The target is the ClpX-type ZB domain-containing protein from Bradyrhizobium.

Target sequence: MTSDVICSFCRMEAQHVLAIVTAPDGAAAICDECVQVCVQAIAARSPEWLEKHRRFVGELGSSGGFQRE

Starting antibody Fv, with each chain numbered sequentially (H: marks heavy-chain residues, L: light-chain residues, and target residues have no prefix): VH: EVQLVQSGAEVKKPGSSVKVSCKASGGSISDYLINWVRQAPGQGLEWMGGIVPVLDIINYAQKFQGRVTITADESTSTAYMELSSLRSEDTAVYFCARSHKDNFSYIDIWGQGTMVTVSS VL: QSVLTQPPSASGTPGLRVTISCSGSSSIIGRYFVNWYQHLPGTAPKLLIHSDDERPSGVPDRFSGSKSGTSASLAISGLQSEDEADYYCAAWVRGRFAIVFGGGTKLTVL

Structure prediction before any mutation:
């Protein structure tokens, strides 16, 4: 919740990003837009992974039974 | 003080390739964003792509996708940019540029530039 | 056709103030930090302002940056002849690790 949390990828402080996700032990963090960078990097290595990821993302936006916890 | 030292000027024929090197003297490239930016005569600055070596993250501007390859050798603190299928429009000064370590949003250190001339 | 729009030229009088504008969309200028680079042809570009309004060590305090809405500005007070150069605004698009440069402004000191 403090501005001392930084993204391990782009080094931006939490206050300058939309969202930040931290590892359980606090050793790493990633901001919302660096998730997109990681998607690009993985997709460049595996077109098969990208296709599965597209379906996953599509399911997040579909009507249905997903709940946010 | 860290300096980025680039390879020397090159004269190339259309259809060939050029590979420009960028060595970090007195510093590292591994955990930085290393950008490549060019300026053609009479034109503005144009971003071509970048690499974060330790993360193995490489991104290219759409205009250069398929013709540009950016790599790094962490053991020599040297980044490389290779542009293939050269055209006369690729005549430009090519810069490497290292981001700030704690904020990748801006360039901290620029290389001296490498003039690449493409002529028949 | 740059995503960030700058006037192609500007002029100013020694000792006075000049501003250089940079306009874009809310999805770029409103979302990301804007930086300013000075470029003297034949040399490497130089960082003047980062993170909208931060001046790095060694840059004179007569240079300042600001941002409002979909527009950013570089102001140069106490204009000097050595300020004659090209000036570029830029934004770093975090989700692509990509720099978007403005078209550049050629500043003439008269």
């Amino acid at each position: 919740m403090t501005s001392d949390v930084i993204c391990s990828f782009c080094r931006m402080e939490a206050q300058h990003v939309l969202a930040i996700v931290t590892a359980p032990d606090g050793a790493a963090a990633i901001c919302d837009e660096c998730v997109q960078v990681c998607v690009q990097a993985i997709a460049a290595r595996s077109p098969e992974w990208l296709e599965k990821h597209r379906r996953f993302v599509g399911e997040l936006g579909s009507s249905g039974g997903f709940q946010r916890e | 003080e860290v300096q980025l030292v680039q390879s020397g000027a090159e004269v190339k024929k259309p259809g060939s390739s050029v590979k420009v090197s960028c060595k970090a003297s007195g510093g590292s490239i591994s955990d930085y964003l290393i950008n490549w930016v060019r300026q053609a005569p009479g034109q503005g600055l144009e971003w071509m792509g970048g690499i974060v070596p330790v993360l193995d993250i490489i991104n290219y501007a759409q205009k250069f996708q398929g013709r540009v390859t950016i790599t790094a050798d962490e053991s020599t603190s040297t980044a490389y940019m290779e542009l293939s299928s050269l055209r006369s429009e690729d005549t430009a000064v090519y810069f490497c540029a290292r981001s700030h370590k704690d904020n990748f949003s801006y360039i901290d250190i620029w290389g001296q530039g490498t003039m690449v001339t493409v002529s028949s | 056709q740059s995503v960030l729009t700058q006037p192609p030229s500007a002029s100013g009088t020694p000792g006075l103030r000049v501003t250089i504008s940079c306009s874009g969309s809310s999805s770029i200028i409103g979302r990301y930090f804007v930086n300013w680079y000075q470029h003297l042809p034949g040399t490497a570009p130089k960082l003047l302002i980062h993170s909208d309004d931060e001046r790095p060590s060694g840059v004179p305090d007569r240079f300042s940056g600001s941002k409002s809405g979909t527009s950013a500005s570089l102001a140069i007070s106490g204009l000097q002849s050595e300020d004659e150069a090209d000036y570029y605004c830029a934004a770093w698009v975090r989700g692509r690790f990509a720099i978007v440069f403005g078209g550049g402004t050629k500043l003439t000191v008269l």

All structures and binding effects described here are computed predictions, not experimental measurements.

Trial 1. What happens when L:F97Y adds a hydroxyl to an aromatic ring in CDR-L3?

Result: The calculation strongly favors the replacement. The starting design, with L:Phe97, cannot be placed reliably on the target, whereas the variant settles with L:Tyr97 against Cys34 and Val37. These helix residues offer a nonpolar surface that suits a ring. No hydrogen bond from the new hydroxyl to the target appears, so the contacts do not explain why tyrosine does so much better than phenylalanine. This variant becomes the reference, the best design so far and the basis for the next replacement.

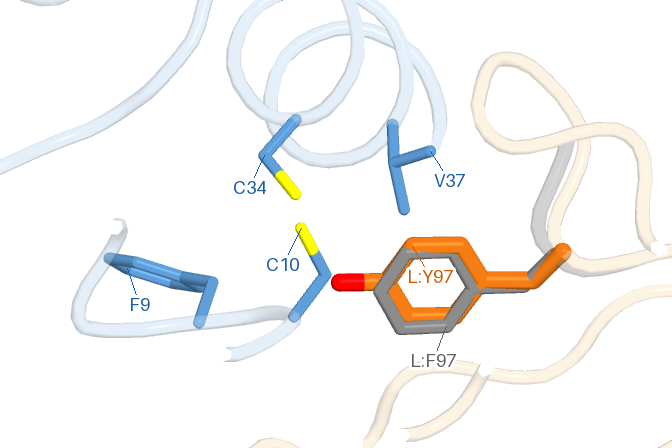
L:F97Y beside target Phe9, Cys10, Cys34 and Val37, with the old side chain in gray, the new one in orange and target residues in blue. Each close-up shows one of several predicted models, with close polar atoms joined by dashes; only those that persist from model to model count as bonds in the text.

Trial 2. How does L:R94E, a charge reversal in CDR-L3, affect the complex?

Result: It is predicted to destabilize the complex greatly. In the reference, L:Arg94 forms a salt bridge with Glu33, hydrogen-bonds to the backbone of His16, and lies against Cys10, Met12, Val17 and Glu33. With L:Glu94, no dependable binding arrangement emerges. Glutamate is shorter, cannot donate that hydrogen bond and would bring a negative charge toward Glu33, all of which probably contribute. L:Arg94 stays.

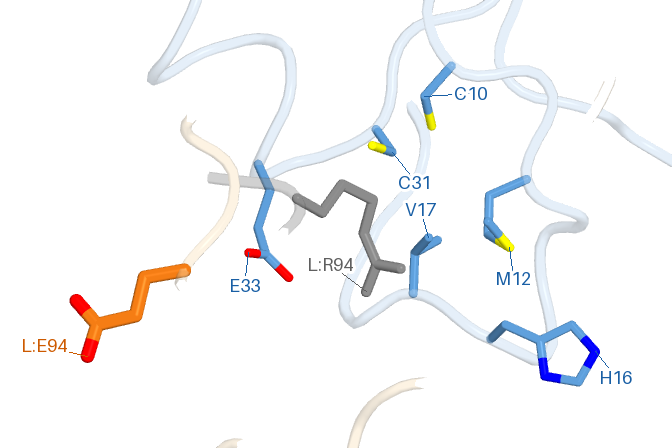
L:R94E overlaid on the reference pose, with target Cys10, Met12, His16, Val17, Cys31 and Glu33.

Trial 3. What follows from H:D56N, which turns an acid in CDR-H2 into an amide?

Result: Predicted stability is essentially unchanged. H:Asp56 makes a salt bridge with Arg45 and also hydrogen-bonds to it through its own backbone, while H:Asn56 only grazes that residue. The pairing therefore seems to contribute little overall, as is common when water competes for both charges. The reference keeps H:Asp56.

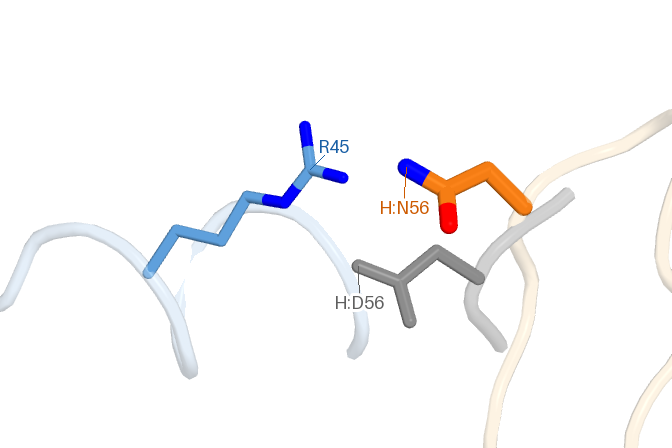
H:D56N next to target Arg45.

Trial 4. What is the effect of L:Y32F, which removes a hydroxyl from CDR-L1?

Result: The change is heavily disfavored by the calculation. L:Tyr32 rests against Glu33 and hydrogen-bonds to it, but the L:Phe32 variant has no well-defined position on the target. Since the ring is preserved, the hydroxyl is the likely reason: it can donate a hydrogen bond to a carboxylate, which phenylalanine cannot. L:Tyr32 is retained.

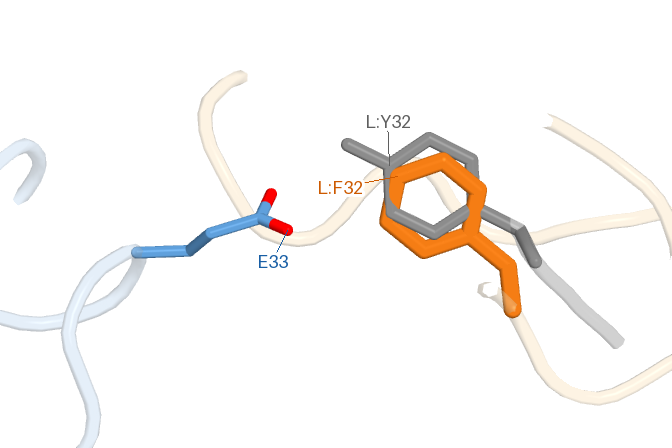
L:Y32F next to target Glu33.

Trial 5. How does the design fare when L:G95N gives a CDR-L3 glycine a polar side chain?

Result: The replacement is predicted to stabilize the complex. L:Gly95 offers only a backbone hydrogen bond to Glu33. L:Asn95 keeps it, adds a backbone hydrogen bond to Gln40, lies against Glu33 and Gln36, and hydrogen-bonds to Gln36. Elsewhere, L:Arg96 gains a hydrogen bond to Gln40 and H:Ile57 comes to rest against Phe9. A small amide can both donate and accept hydrogen bonds, which plausibly suits this glutamine-bearing stretch of helix. L:G95N joins the reference.

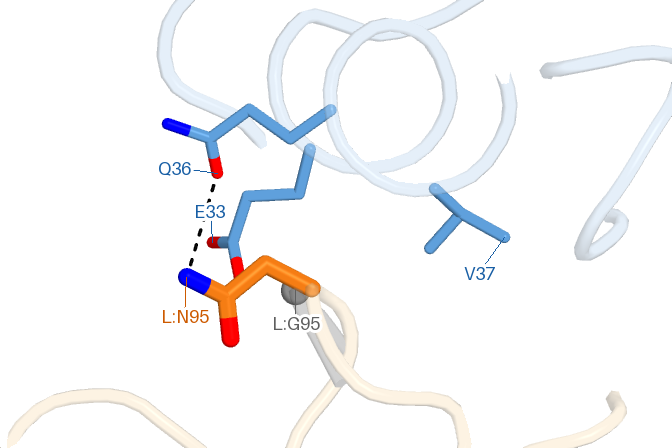
L:G95N with target Glu33, Gln36 and Val37.

Trial 6. What does H:L55D do by putting an acid in place of a CDR-H2 leucine?

Result: The calculation shows no clear preference. H:Leu55 sits against Phe9, whereas H:Asp55 gives up that contact and hydrogen-bonds to Arg45 through its backbone. H:Phe104 also loses touch with Phe9. The new polar contact may offset the lost nonpolar packing, or the leucine may contribute little to begin with. The reference is unchanged.

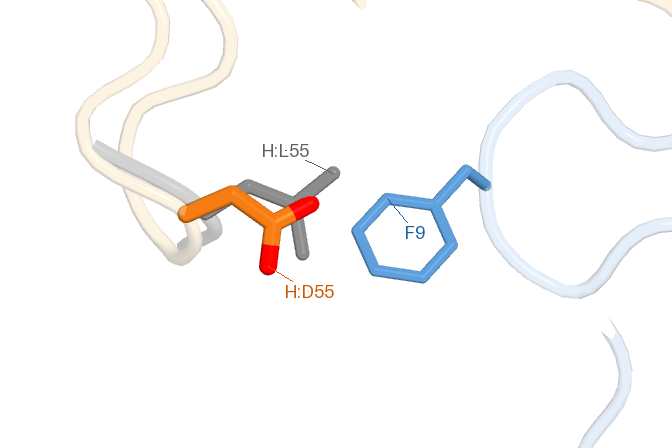
H:L55D beside target Phe9.

Trial 7. How does L:R94L, a nonpolar replacement in CDR-L3, compare with the reference?

Result: A large destabilization is predicted. L:Arg94 again lies along Cys10, Val17 and Glu33, with its salt bridge to Glu33 and its hydrogen bond to the His16 backbone. The L:Leu94 variant cannot be positioned with any certainty. Leucine brings no negative charge, so repulsion alone cannot account for the results at this position. The site appears to need arginine's reach and its positive, hydrogen-bonding tip. L:Arg94 remains.

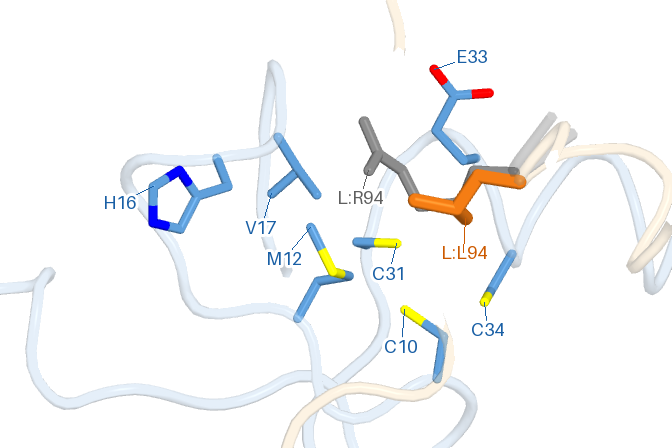
L:R94L among target Cys10, Met12, His16, Val17, Cys31, Glu33 and Cys34.

Trial 8. What comes of L:F33D, which exchanges a CDR-L1 ring for a small acid?

Result: The calculation disfavors it. L:Phe33 covers Met12 and His16, while L:Asp33 keeps only a faint contact with Met12. The hydrogen bond from L:Arg94 to the His16 backbone disappears too. A broad ring is a natural partner for methionine and histidine side chains, and it may also help hold the arginine in place. The reference keeps L:Phe33.

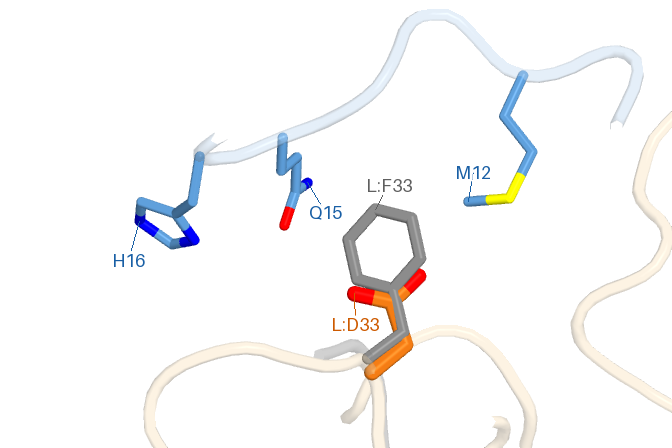
L:F33D with target Met12, Gln15 and His16.

Trial 9. What happens with H:L55F + L:R96K, made together in CDR-H2 and CDR-L3?

Result: The pair is favored by the calculation. H:Phe55 lies against Phe9, as the leucine did, but now offers an aromatic ring. L:Arg96 had rested against Gln40 and hydrogen-bonded to it, whereas L:Lys96 merely brushes Val37. Better packing between the rings is a plausible source of the gain, but neither replacement is tested alone, so neither can be given the credit. Both are carried into the reference.

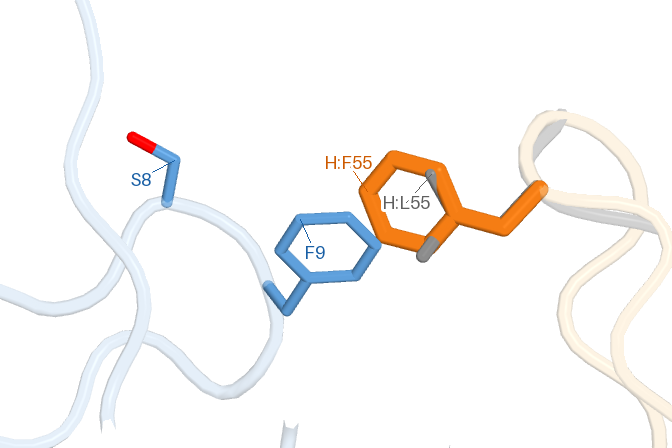
H:L55F beside target Ser8 and Phe9.

Trial 10. How does the complex respond to L:Y97L, an aliphatic side chain in place of a CDR-L3 ring?

Result: The computed complex is much less stable. L:Tyr97 spans Cys34 and Val37, but L:Leu97 reaches only Val37. Nonpolar character is apparently not enough here. Given that phenylalanine also does poorly in the starting design, the site seems to prefer the full length of tyrosine, hydroxyl included. L:Tyr97 stays.

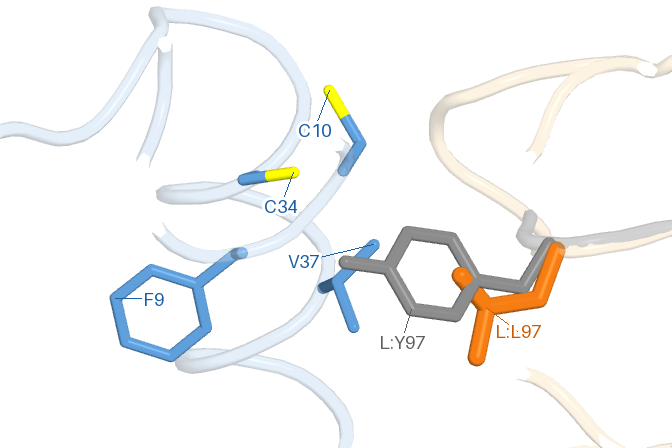
L:Y97L with target Phe9, Cys10, Cys34 and Val37.

Trial 11. What is the effect of L:K96N + L:Y97F, at neighboring positions in CDR-L3?

Result: Together they are strongly disfavored by the calculation. In the reference, L:Lys96 is only just in contact with Val37, while L:Tyr97 sits against Cys34 and Val37. The variant has no trustworthy placement on the target. The return to phenylalanine is the likelier cause, since trial 1 isolates that difference in an earlier background, but a contribution from L:Asn96 cannot be excluded. Neither replacement is kept.

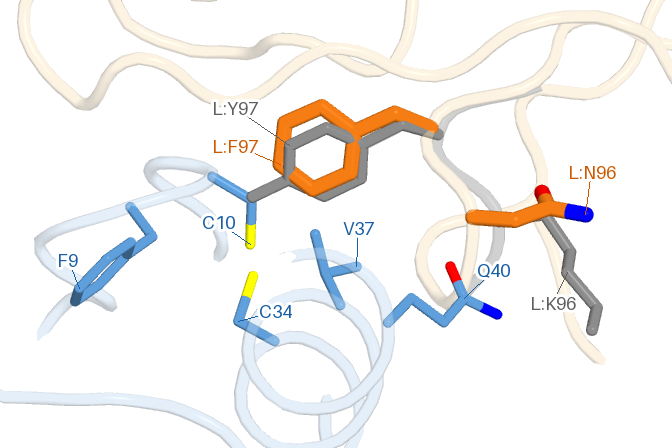
L:K96N + L:Y97F with target Phe9, Cys10, Cys34, Val37 and Gln40.

Trial 12. What follows when L:N95R places a long, positive side chain in CDR-L3?

Result: This replacement is predicted to destabilize the complex. L:Arg95 preserves the backbone hydrogen bond to Glu33 and still lies against it, but loses the packing and hydrogen bond that L:Asn95 makes with Gln36. No salt bridge forms, despite the nearby acid. Both glycine and arginine lack the Gln36 contacts and fare worse than asparagine, which suggests that those contacts matter. L:Asn95 is retained.

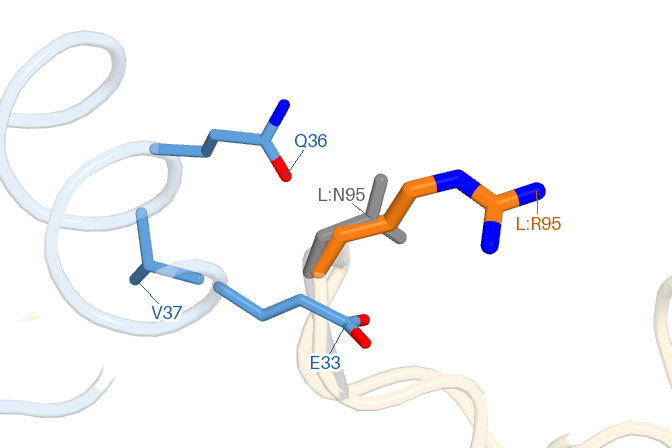
L:N95R with target Glu33, Gln36 and Val37.

Trial 13. How does the design fare when L:Y32G removes a CDR-L1 side chain altogether?

Result: The calculation disfavors it by a wide margin. L:Gly32 has no lasting contact with the target, so the tyrosine's packing and hydrogen bond with Glu33 are gone. In CDR-L3, L:Arg94 loses contact with Cys10 and L:Asn95 loses its backbone hydrogen bond to Glu33. A new hydrogen bond from L:Lys96 to Gln40 does not make up for this. The tyrosine probably both secures Glu33 and steadies the neighboring loop, and it remains in the reference.

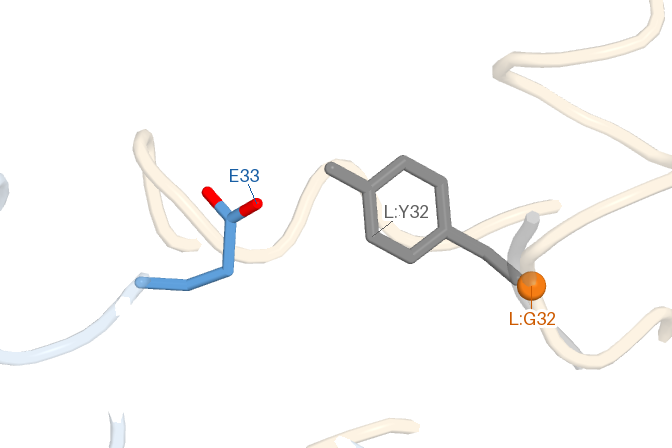
L:Y32G next to target Glu33.

Trial 14. What does H:H100S do by shrinking a side chain in CDR-H3?

Result: It is predicted to stabilize the complex. H:His100 has no persistent target contact, and H:Ser100 has only a marginal one with Arg11. The larger changes lie elsewhere: H:Asp31 gains a salt bridge with Arg11, and H:Asn103 settles against Arg11 and Met12. The benefit thus looks indirect, perhaps because the smaller residue lets the heavy-chain loops fit more closely around this target loop. H:H100S enters the reference.

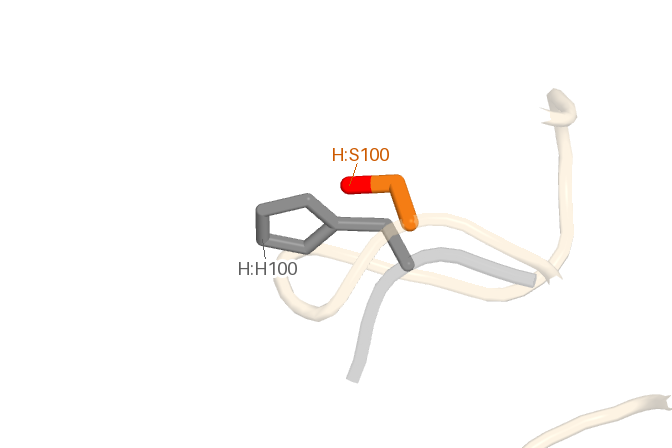
H:H100S, with no target residue near enough to be drawn.

Trial 15. What happens when L:R94I puts a branched, nonpolar side chain in CDR-L3?

Result: The replacement is disfavored by the calculation. L:Ile94 still touches Glu33, but lacks arginine's salt bridge, its hydrogen bond to the His16 backbone and its packing against Cys10 and Val17. The penalty is smaller than with glutamate or leucine. The improved reference may tolerate the loss better, although the different backgrounds prevent a direct comparison. L:Arg94 is kept.

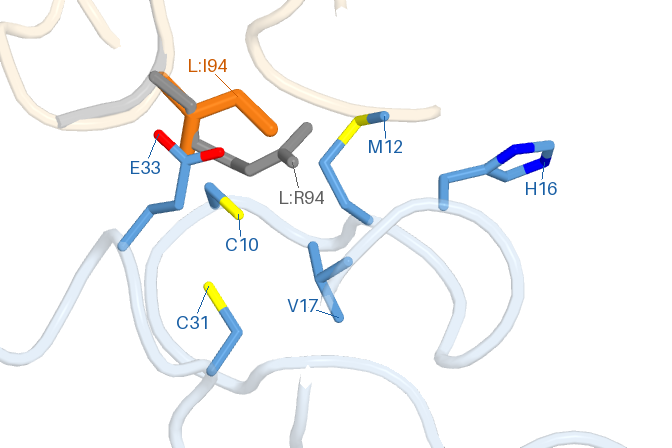
L:R94I among target Cys10, Met12, His16, Val17, Cys31 and Glu33.

The best design overall is the one from trial 14, carrying H:L55F + H:H100S + L:G95N + L:R96K + L:F97Y. The calculation favors it far above the starting design and models its interface with confidence.

Final sequence: VH: EVQLVQSGAEVKKPGSSVKVSCKASGGSISDYLINWVRQAPGQGLEWMGGIVPVFDIINYAQKFQGRVTITADESTSTAYMELSSLRSEDTAVYFCARSSKDNFSYIDIWGQGTMVTVSS VL: QSVLTQPPSASGTPGLRVTISCSGSSSIIGRYFVNWYQHLPGTAPKLLIHSDDERPSGVPDRFSGSKSGTSASLAISGLQSEDEADYYCAAWVRNKYAIVFGGGTKLTVL

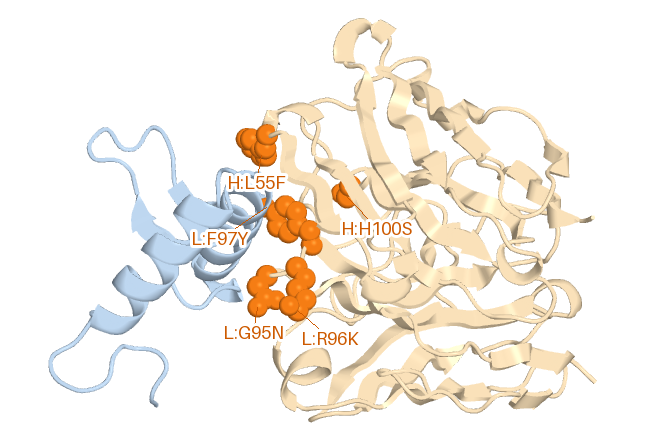
The whole final complex, with the target in pale blue, the binder in pale orange and the side chains that differ from the start as orange spheres.

For this target, the predictions chiefly favor a light chain that surrounds Glu33 and follows its helix. Glu33 calls for a hydroxyl-bearing ring, L:Tyr32, and a long, positive side chain, L:Arg94, which also reaches the His16 backbone. Along the helix, the small amide of L:Asn95 suits Gln36, and L:Tyr97 covers Cys34 and Val37. The aromatic L:Phe33 is preferred over an acid against Met12 and His16.

On the target loop from Phe9 to Met12, the favored design places H:Phe55, H:Ile57 and H:Phe104 against Phe9, and H:Phe104 and L:Trp92 against Cys10. A small residue, H:Ser100, appears to help H:Asp31 and H:Asn103 engage Arg11. Most of these residues are not varied individually, so their roles rest on the modelled structure. The salt bridge from H:Asp56 to Arg45 seems dispensable, and H:55 tolerates an acid.

The predictions argue against losing either tyrosine, even to phenylalanine, against acidic or aliphatic side chains at L:94, against trading L:Phe33 for a small acid, and against assuming that another arginine near Glu33, at L:95, will help.